A nanobody on a two-helix site: eighteen mutants, one reference at a time

The most distinctive residue of this site is an arginine on a target helix, a long positive charge among small polar neighbors, which a binder can meet with a flat aromatic ring, an acid or both. The target is a DUF669 domain-containing protein from Eubacteriales. The binder is a nanobody, numbered sequentially along the chain shown.

Target sequence: MDNMKEMRNKVQDGKYDLTLEVAESAYFNTYDDVDTKSGEDLVRNYLRSNSDDACFNDIKINYNKNRHTVRVTAELNYSGNEHKDYSNRGRLM
Starting nanobody: QVQLVESGGGLVQAGGSLRLSCAASGSISRFFEVGWYRQAPGKQRELVAAIDFFGKLKYADSVKGRFTLSRDNAKNTVYLQMNSLKPEDTAVYYCNVWGRRDYWGQGTQVTVSS

Here is the predicted structure of the unmutated complex.
């Protein structure tokens, strides 16, 4: 059962916008607060789980109580890793 | 601190089944990923099956269709149902949880005889 939707949009070679939209129940099973620290941890663990060596920055996190979701966005950078098209990794889960 | 205790290993004939259990002393829902790895003598430890906190399942290609991972968050337990066992499945199987920290069980031996 999927508790998350994910999307990657290529911005330029080696740079992607990542969006993770997480069910509030799944988010709050793991994290106590909606803050930048938790958003960074979520993105870091997501990347580790996918064996993804991107660096990330520009974490933004928002809790939409009406939709029962927590949304985290980040910029992914593959500088120094030589670019590949990573958009297929973030497709439909 | 989290302690992981594996059980359910043993000797089984090829084609048989075993169910491994991993009981955790703390909440496994707080970890990003829980799963099973295995290591045969002289080989590197390899992922067998894992489930992340989003509910995404991963299986090694060599076990797909034969092994099924499940978890019971209320009991803090993760299971590996192993069907159609082959001699090449012989290994020590380790329970693992990770997130902020990594925790490993002591391992349980699975031996599949031909």

All structures and binding outcomes here are calculated, not measured at the bench. In the starting model, binder Trp98 and Asp102, both in CDR3, meet that arginine, target Arg48: the ring lies against it and the acid forms a salt bridge. In CDR1, Arg30 pairs with target Asp32, Phe32 rests on Asn45 and Ser49, and Glu33 hydrogen-bonds to Ser49. In CDR2, Phe53 and Phe54 cover a greasy patch around target Leu42, while Lys56 and Lys58 reach Asn50 and the backbone of Ser49. The starting design is the first reference; a mutant replaces it only by ranking higher, and then all its changes carry forward.

1. The first mutant combines p.Ser29Glu, p.Arg30Thr, p.Phe53Ile and p.Lys56Gln. In the reference, Ser29 only grazes target Asn29 and Thr30; Arg30 hydrogen-bonds to the backbone of Thr30 and pairs with Asp32; Phe53 covers Ala26, Tyr27, Thr30 and Leu42; Lys56 hydrogen-bonds to Asn50. The mutant is computed to be unfavorable. The model does not settle on a placement for it, so no new contacts can be read. Threonine carries no charge to answer Asp32, which may contribute, but four changes together cannot be separated.

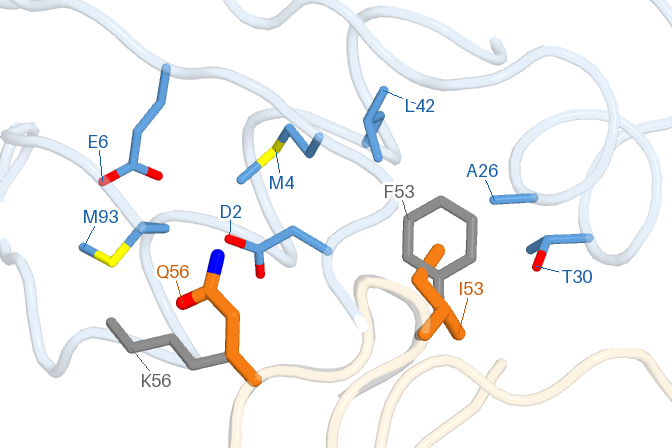
Close-up of p.Phe53Ile and p.Lys56Gln laid onto the earlier pose, with the old side chains gray, the new ones orange and target residues, including Ala26, Thr30 and Leu42, blue. Throughout, dashed lines are the polar contacts of just the one model drawn; the discussion ignores those that don't recur across predictions.

2. The next mutant carries p.Ser29Gly, p.Arg30Gly, p.Phe32Trp and p.Phe53Tyr. The old residues are Ser29, with its light touch on Asn29 and Thr30; Arg30, paired with Asp32; Phe32, against Asn45 and Ser49; and Phe53, over the Leu42 patch. This mutant scores below the reference. Again the pose is too uncertain to show what the new residues do. Glycine has no side chain with which to reach Asp32, one plausible cost among several.

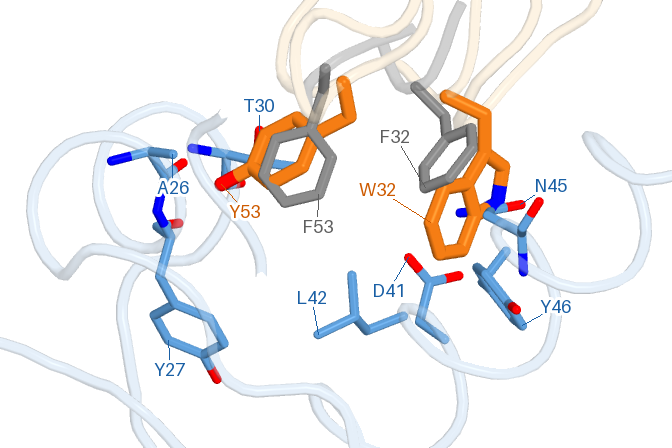
Close-up of p.Phe53Tyr and p.Phe32Trp laid onto the earlier pose, with target residues including Ala26, Thr30, Leu42 and Asn45.

3. Here the changes are p.Phe32Tyr, p.Gly55Asn, p.Lys56Tyr and p.Arg100Ser. Phe32 sits on Asn45 and Ser49, and Lys56 bonds to Asn50; Gly55, in CDR2, has no steady target contact, and Arg100, in CDR3, just brushes Tyr31 and Asp41. The mutant is less likely to bind, by the model. No reliable interface emerges, so the contacts cannot explain the result or divide the blame.

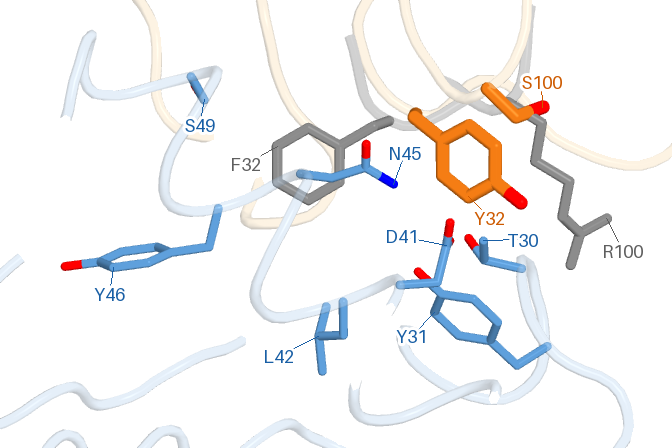
Close-up of p.Phe32Tyr and p.Arg100Ser laid onto the earlier pose, with target residues including Tyr31, Asp41, Asn45 and Ser49.

4. One change stands alone: p.Phe32Leu. The phenylalanine, in CDR1, lies against target Asn45 and Ser49. The mutant is expected to be a weaker binder than the reference. Its placement is unresolved, but the change is isolated, so the loss belongs to this position. Leucine is greasy yet smaller and has no aromatic ring, which probably leaves the helix surface less well covered.

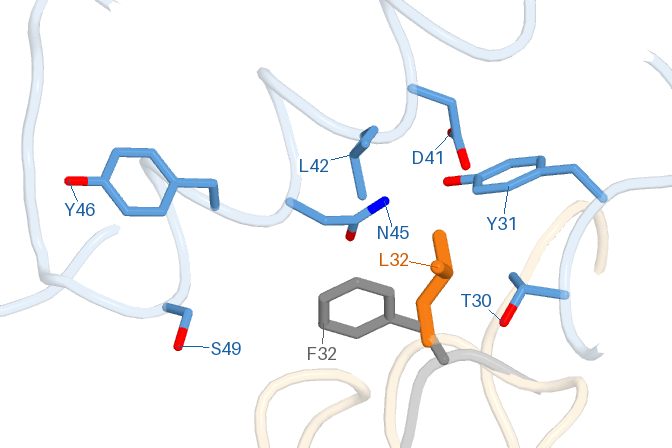
Close-up of p.Phe32Leu, with target residues including Leu42, Asn45, Tyr46 and Ser49.

5. Another single change follows, p.Phe53Ile. Phe53, in CDR2, spreads over target Ala26, Tyr27, Thr30 and Leu42. The mutant is computed to be far more favorable than the reference and takes its place, so Ile53 is carried forward. Yet Ile53 keeps only its contact with Thr30, and the contact list does not explain the gain. A smaller side chain may simply be easier to accommodate. The same change appears in the first mutant, so that loss must come from its companions or their combination.

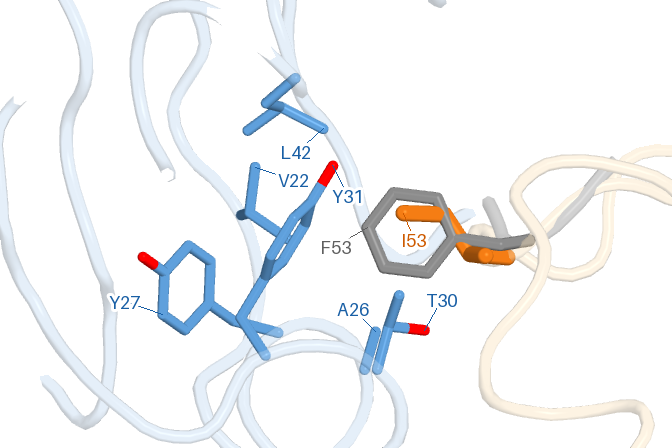
Close-up of p.Phe53Ile, with target residues including Val22, Ala26, Tyr27, Thr30 and Leu42.

6. Four changes come together on the new reference: p.Phe32Ser, p.Phe54Ala, p.Lys58Tyr and p.Arg100Tyr. Phe32 now also touches Tyr46, beside Asn45 and Ser49. Phe54 covers Met4, Val22 and Leu42 while its backbone hydrogen-bonds to Asn3; Lys58 bonds to Ser49, side chain and backbone; Arg100 skims Asp41 and Asn45. The mutant is predicted to be severely harmful. Its pose cannot be trusted in detail. Serine and alanine are far smaller than the phenylalanines they replace, so lost greasy contact is a likely part of the cause.

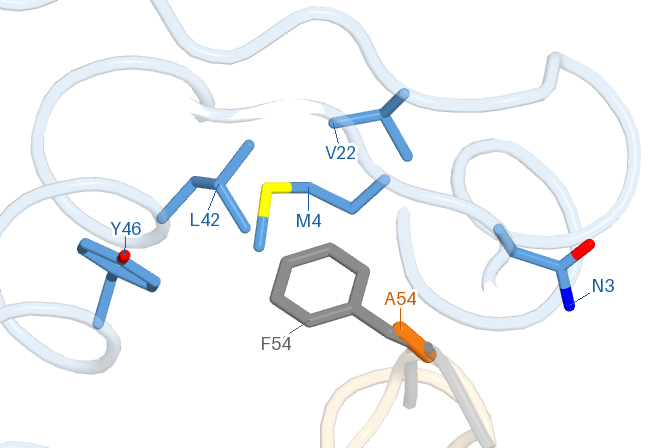
Close-up of p.Phe54Ala laid onto the earlier pose, with target residues Asn3, Met4, Val22, Leu42 and Tyr46.

7. This mutant has p.Ser29Asn, p.Phe54Trp, p.Trp98Gln and p.Arg100Lys. Ser29 hydrogen-bonds to the backbone of Asn29, and its own backbone bonds to Thr30; Phe54 fills the Met4, Val22 and Leu42 patch; Trp98 lies over Asn45, Arg48 and Ser49; Arg100 makes only slight contact with Asp41 and Asn45. The result scores far below the reference. With no dependable placement, the causes stay mixed, though glutamine lacks the aromatic surface that tryptophan offers Arg48.

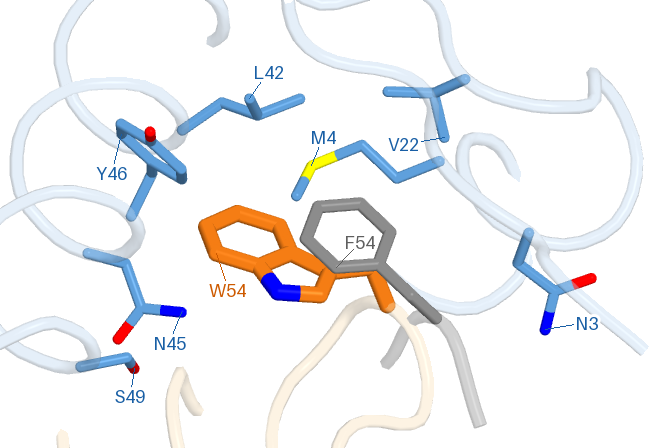
Close-up of p.Phe54Trp, with target residues including Asn3, Met4, Val22 and Leu42.

8. Now p.Phe32Tyr, p.Phe54Tyr, p.Gly55Ser and p.Arg100Asp occur together. Phe32 rests on Asn45, Tyr46 and Ser49, and Phe54 on Met4, Val22 and Leu42; Gly55 grazes Met1, and Arg100 lies near Asp41 and Asn45. By the model, this mutant is much less likely to bind. The new contacts cannot be resolved. Aspartate at 100 would put a second negative charge near target Asp41, a possible but unproven contributor.

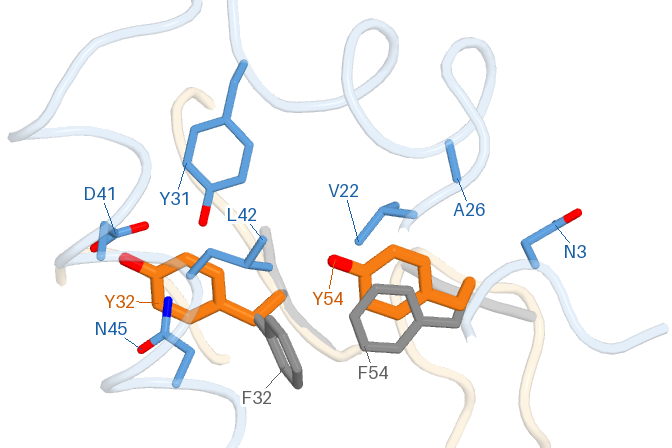
Close-up of p.Phe54Tyr and p.Phe32Tyr laid onto the earlier pose, with target residues including Asn3, Val22, Leu42 and Asn45.

9. The changes are p.Ser29Arg, p.Arg30Lys, p.Gly55Tyr and p.Arg101Ala. Ser29 bonds to Asn29 and Thr30 as before; Arg30 hydrogen-bonds to the backbone of Thr30, touches that residue and pairs with Asp32; Gly55 grazes Met1; Arg101, in CDR3, has no steady target contact. The mutant is expected to be a stronger binder and becomes the reference, with all four changes kept. Arg29 retains both hydrogen bonds and adds contact along Asn29. Lys30 gives up a hydrogen bond but keeps the salt bridge, as its positive charge allows. Tyr55 lightly meets Asn3 and Asn29, and Ala101 touches nothing steadily. Which change helps is not isolated.

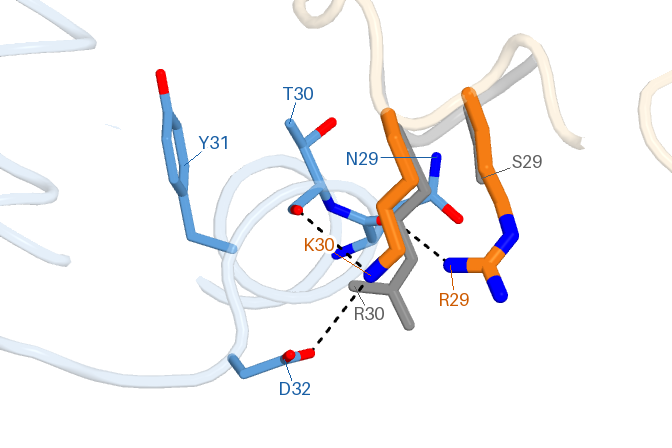
Close-up of p.Arg30Lys and p.Ser29Arg, with target residues Asn29, Thr30, Tyr31 and Asp32.

10. A single change, p.Lys30Asn, replaces the CDR1 lysine that touches Thr30 and pairs with Asp32. The mutant is computed to be highly unfavorable. Asn30 has no steady target contact, and the neighboring Arg29 loses its backbone hydrogen bond to Thr30. The likely reason is charge: asparagine is neutral and cannot form the salt bridge with Asp32.

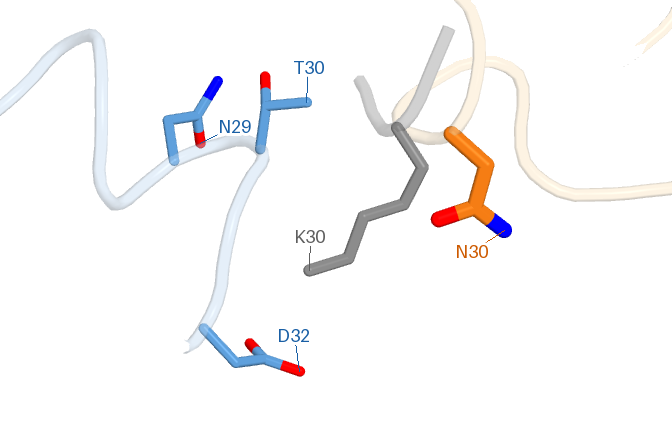
Close-up of p.Lys30Asn, with target residues Asn29, Thr30 and Asp32.

11. In this mutant, p.Lys30Ser, p.Lys58Gln, p.Trp98Tyr and p.Asp102Gln combine. Lys30 pairs with Asp32, Lys58 bonds to Ser49, Trp98 covers Asn45, Arg48 and Ser49, and Asp102 forms a salt bridge with Arg48. The mutant scores far below the reference, and its interface is not reliably modelled. Serine and glutamine are uncharged, so both salt bridges would be lost, which fits the drop without proving its source.

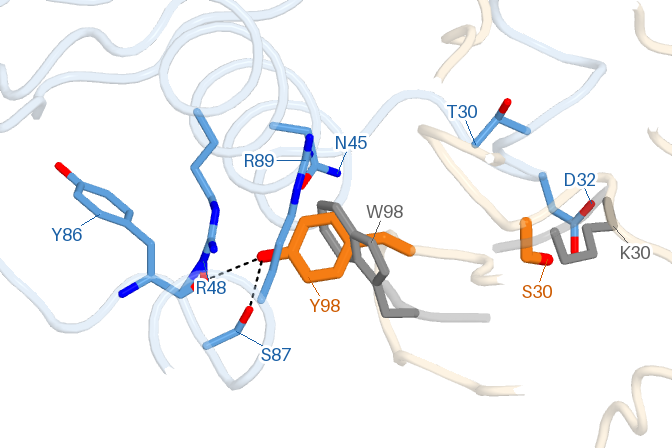
Close-up of p.Trp98Tyr and p.Lys30Ser, with target residues including Thr30, Asp32, Asn45 and Arg48.

12. Four positions return to their starting residues: p.Arg29Ser, p.Lys30Arg, p.Ile53Phe and p.Tyr55Gly. Arg29 lies along Asn29 and bonds to it and to Thr30; Lys30 pairs with Asp32; Ile53 touches Thr30; Tyr55 grazes Asn3 and Asn29. The mutant is predicted to be very harmful. Phe53 gains a broad set of contacts, with Val22, Ala26, Tyr27, Thr30 and Leu42, and Arg30 keeps the salt bridge while bonding to the backbone of Asn29. Ser29 still bonds to Asn29 and Thr30, whereas Gly55 has no steady contact. The pose shifts: Phe54 reaches Tyr46 and Arg100 reaches Tyr31, but Phe54 loses its backbone bond to Asn3. More contacts do not mean a better prediction here; the larger Phe53 may be harder to accommodate.

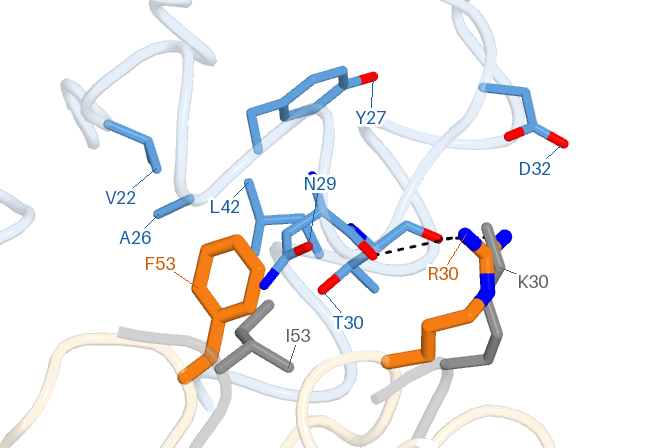
Close-up of p.Ile53Phe and p.Lys30Arg, with target residues including Ala26, Asn29, Thr30, Asp32 and Leu42.

13. The changes p.Glu33Gln, p.Ile53Leu, p.Lys58Asn and p.Trp98Tyr arrive together. Glu33 and Lys58 both hydrogen-bond to Ser49, Ile53 touches Thr30, and Trp98 lies on Asn45, Arg48 and Ser49. This is expected to be a far weaker binder. No trustworthy pose shows the new contacts. Tyrosine is aromatic but smaller than tryptophan and may cover Arg48 less fully; the other three changes could matter as much.

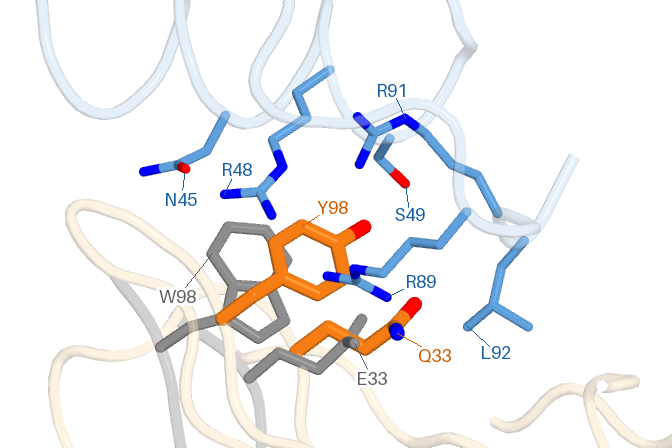
Close-up of p.Trp98Tyr and p.Glu33Gln, with target residues including Asn45, Arg48 and Ser49.

14. The single change p.Trp98Glu replaces the CDR3 ring over Asn45, Arg48 and Ser49 with an acid. By the model, the mutant is much less likely to bind. Glu98 does form a salt bridge with Arg48, but the pose shifts. Arg29 now touches Thr30 and pairs with Asp32, and Phe32 meets Arg48; in exchange, Arg29 and Phe54 lose their backbone bonds to Thr30 and Asn3, and Phe32 leaves Tyr46. The added charge apparently does not repay the loss of a large aromatic surface.

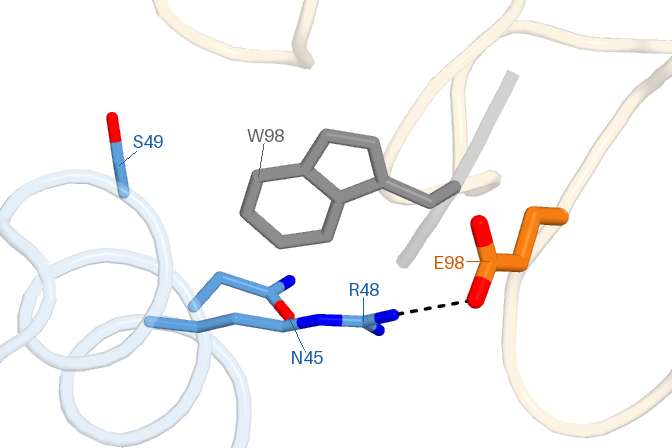
Close-up of p.Trp98Glu, with target residues Asn45, Arg48 and Ser49.

15. Next, p.Phe54Ile stands alone. Phe54, in CDR2, covers Met4, Val22 and Leu42, and its backbone bonds to Asn3. The mutant is computed to be strongly unfavorable. Its pose is unresolved, but the fault lies with this one change. Isoleucine is greasy but smaller and not aromatic, so it probably fills the patch less well.

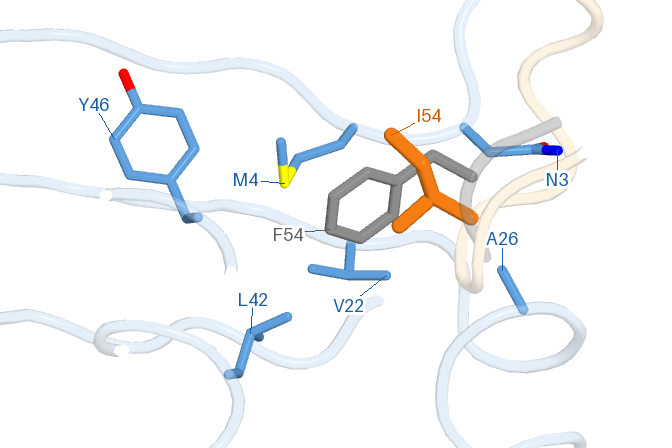
Close-up of p.Phe54Ile, with target residues including Asn3, Met4, Val22 and Leu42.

16. Next door, p.Ile53Tyr is the only change, replacing the isoleucine that touches Thr30. The mutant scores far below the reference. The model gives no dependable view of Tyr53. Tyrosine is bulkier and more polar than isoleucine, and either property may be unwelcome here.

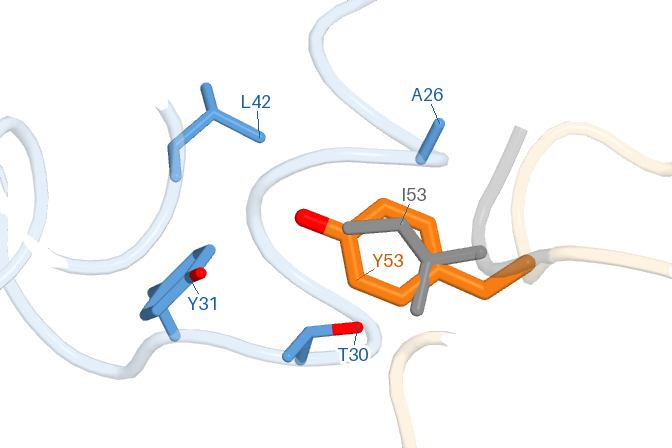
Close-up of p.Ile53Tyr, with target residues Ala26, Thr30, Tyr31 and Leu42.

17. This mutant joins p.Lys30Asn, p.Phe32Ala, p.Glu33Tyr and p.Phe54Leu. Lys30 pairs with Asp32; Phe32 rests on Asn45, Tyr46 and Ser49; Glu33 bonds to Ser49; Phe54 covers Met4, Val22 and Leu42. It is predicted to be extremely harmful, with no settled placement. The p.Lys30Asn change is already costly alone, and losing the Asp32 salt bridge probably matters again; the shares of the others remain unknown.

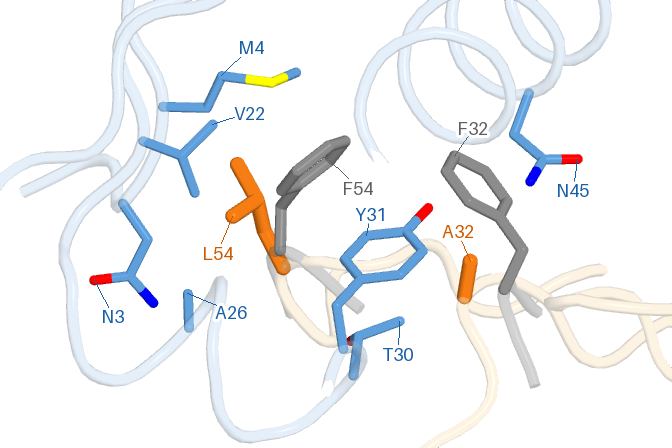
Close-up of p.Phe54Leu and p.Phe32Ala, with target residues including Asn3, Met4, Val22 and Asn45.

18. The last mutant has one change, p.Glu33Lys, at the CDR1 acid that hydrogen-bonds to Ser49. It is expected to be a weaker binder. Lys33 makes only marginal contact with Ser49. Elsewhere Tyr55 bonds to Asn29, the backbone of Gly99 bonds to Arg48, and Arg100 pairs with Asp41, but Lys30 loses its contact with Thr30 and Lys58 loses both bonds to Ser49. Two positive charges, Lys33 and Lys58, near the same serine may disfavor each other.

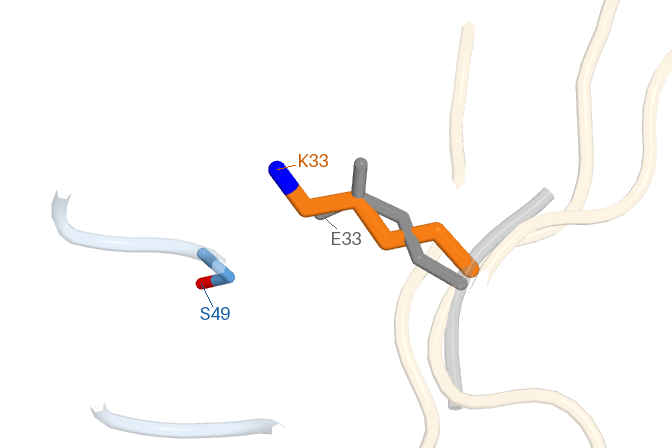
Close-up of p.Glu33Lys, with target residue Ser49.

The best design is therefore the ninth mutant. It combines p.Phe53Ile with p.Ser29Arg, p.Arg30Lys, p.Gly55Tyr and p.Arg101Ala, and ranks far above the starting design, though its modelled interface earns only moderate confidence.

Final nanobody: QVQLVESGGGLVQAGGSLRLSCAASGSIRKFFEVGWYRQAPGKQRELVAAIDIFYKLKYADSVKGRFTLSRDNAKNTVYLQMNSLKPEDTAVYYCNVWGRADYWGQGTQVTVSS

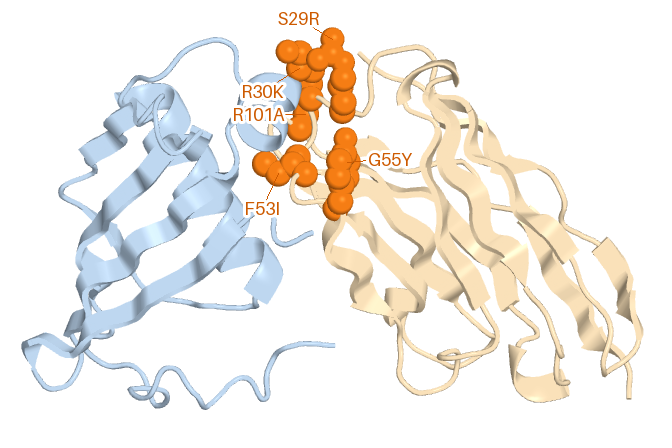
The whole final complex, with the target pale blue, the binder pale orange and the side chains that differ from the start shown as orange spheres.

What this target wants, as far as the predictions favor anything, is a few firm anchors. Position 54 favors phenylalanine over the Met4, Val22 and Leu42 patch, and position 32 favors phenylalanine against Asn45, Tyr46 and Ser49; the single changes to isoleucine and leucine, respectively, both lose. Position 98 favors tryptophan over Arg48, where glutamate fails even with a salt bridge; tyrosine and glutamine appear only in losing combinations. Position 30 calls for a positive charge facing Asp32: lysine and arginine both make the salt bridge, while asparagine alone is costly. Position 33 favors glutamate over lysine beside Ser49.

Position 53 favors isoleucine. Tyrosine there is harmful alone, and phenylalanine ranks far lower despite touching more of the target, so contact count is a poor guide. Other lessons are softer. Lys58 and Asp102 make sensible polar contacts with Ser49 and Arg48, but they change only in company. Arg29 and Tyr55 belong to a winning combination, without separate proof. The predictions advise against shrinking the aromatic anchors, removing the charge at position 30, or placing a bulky ring at position 53.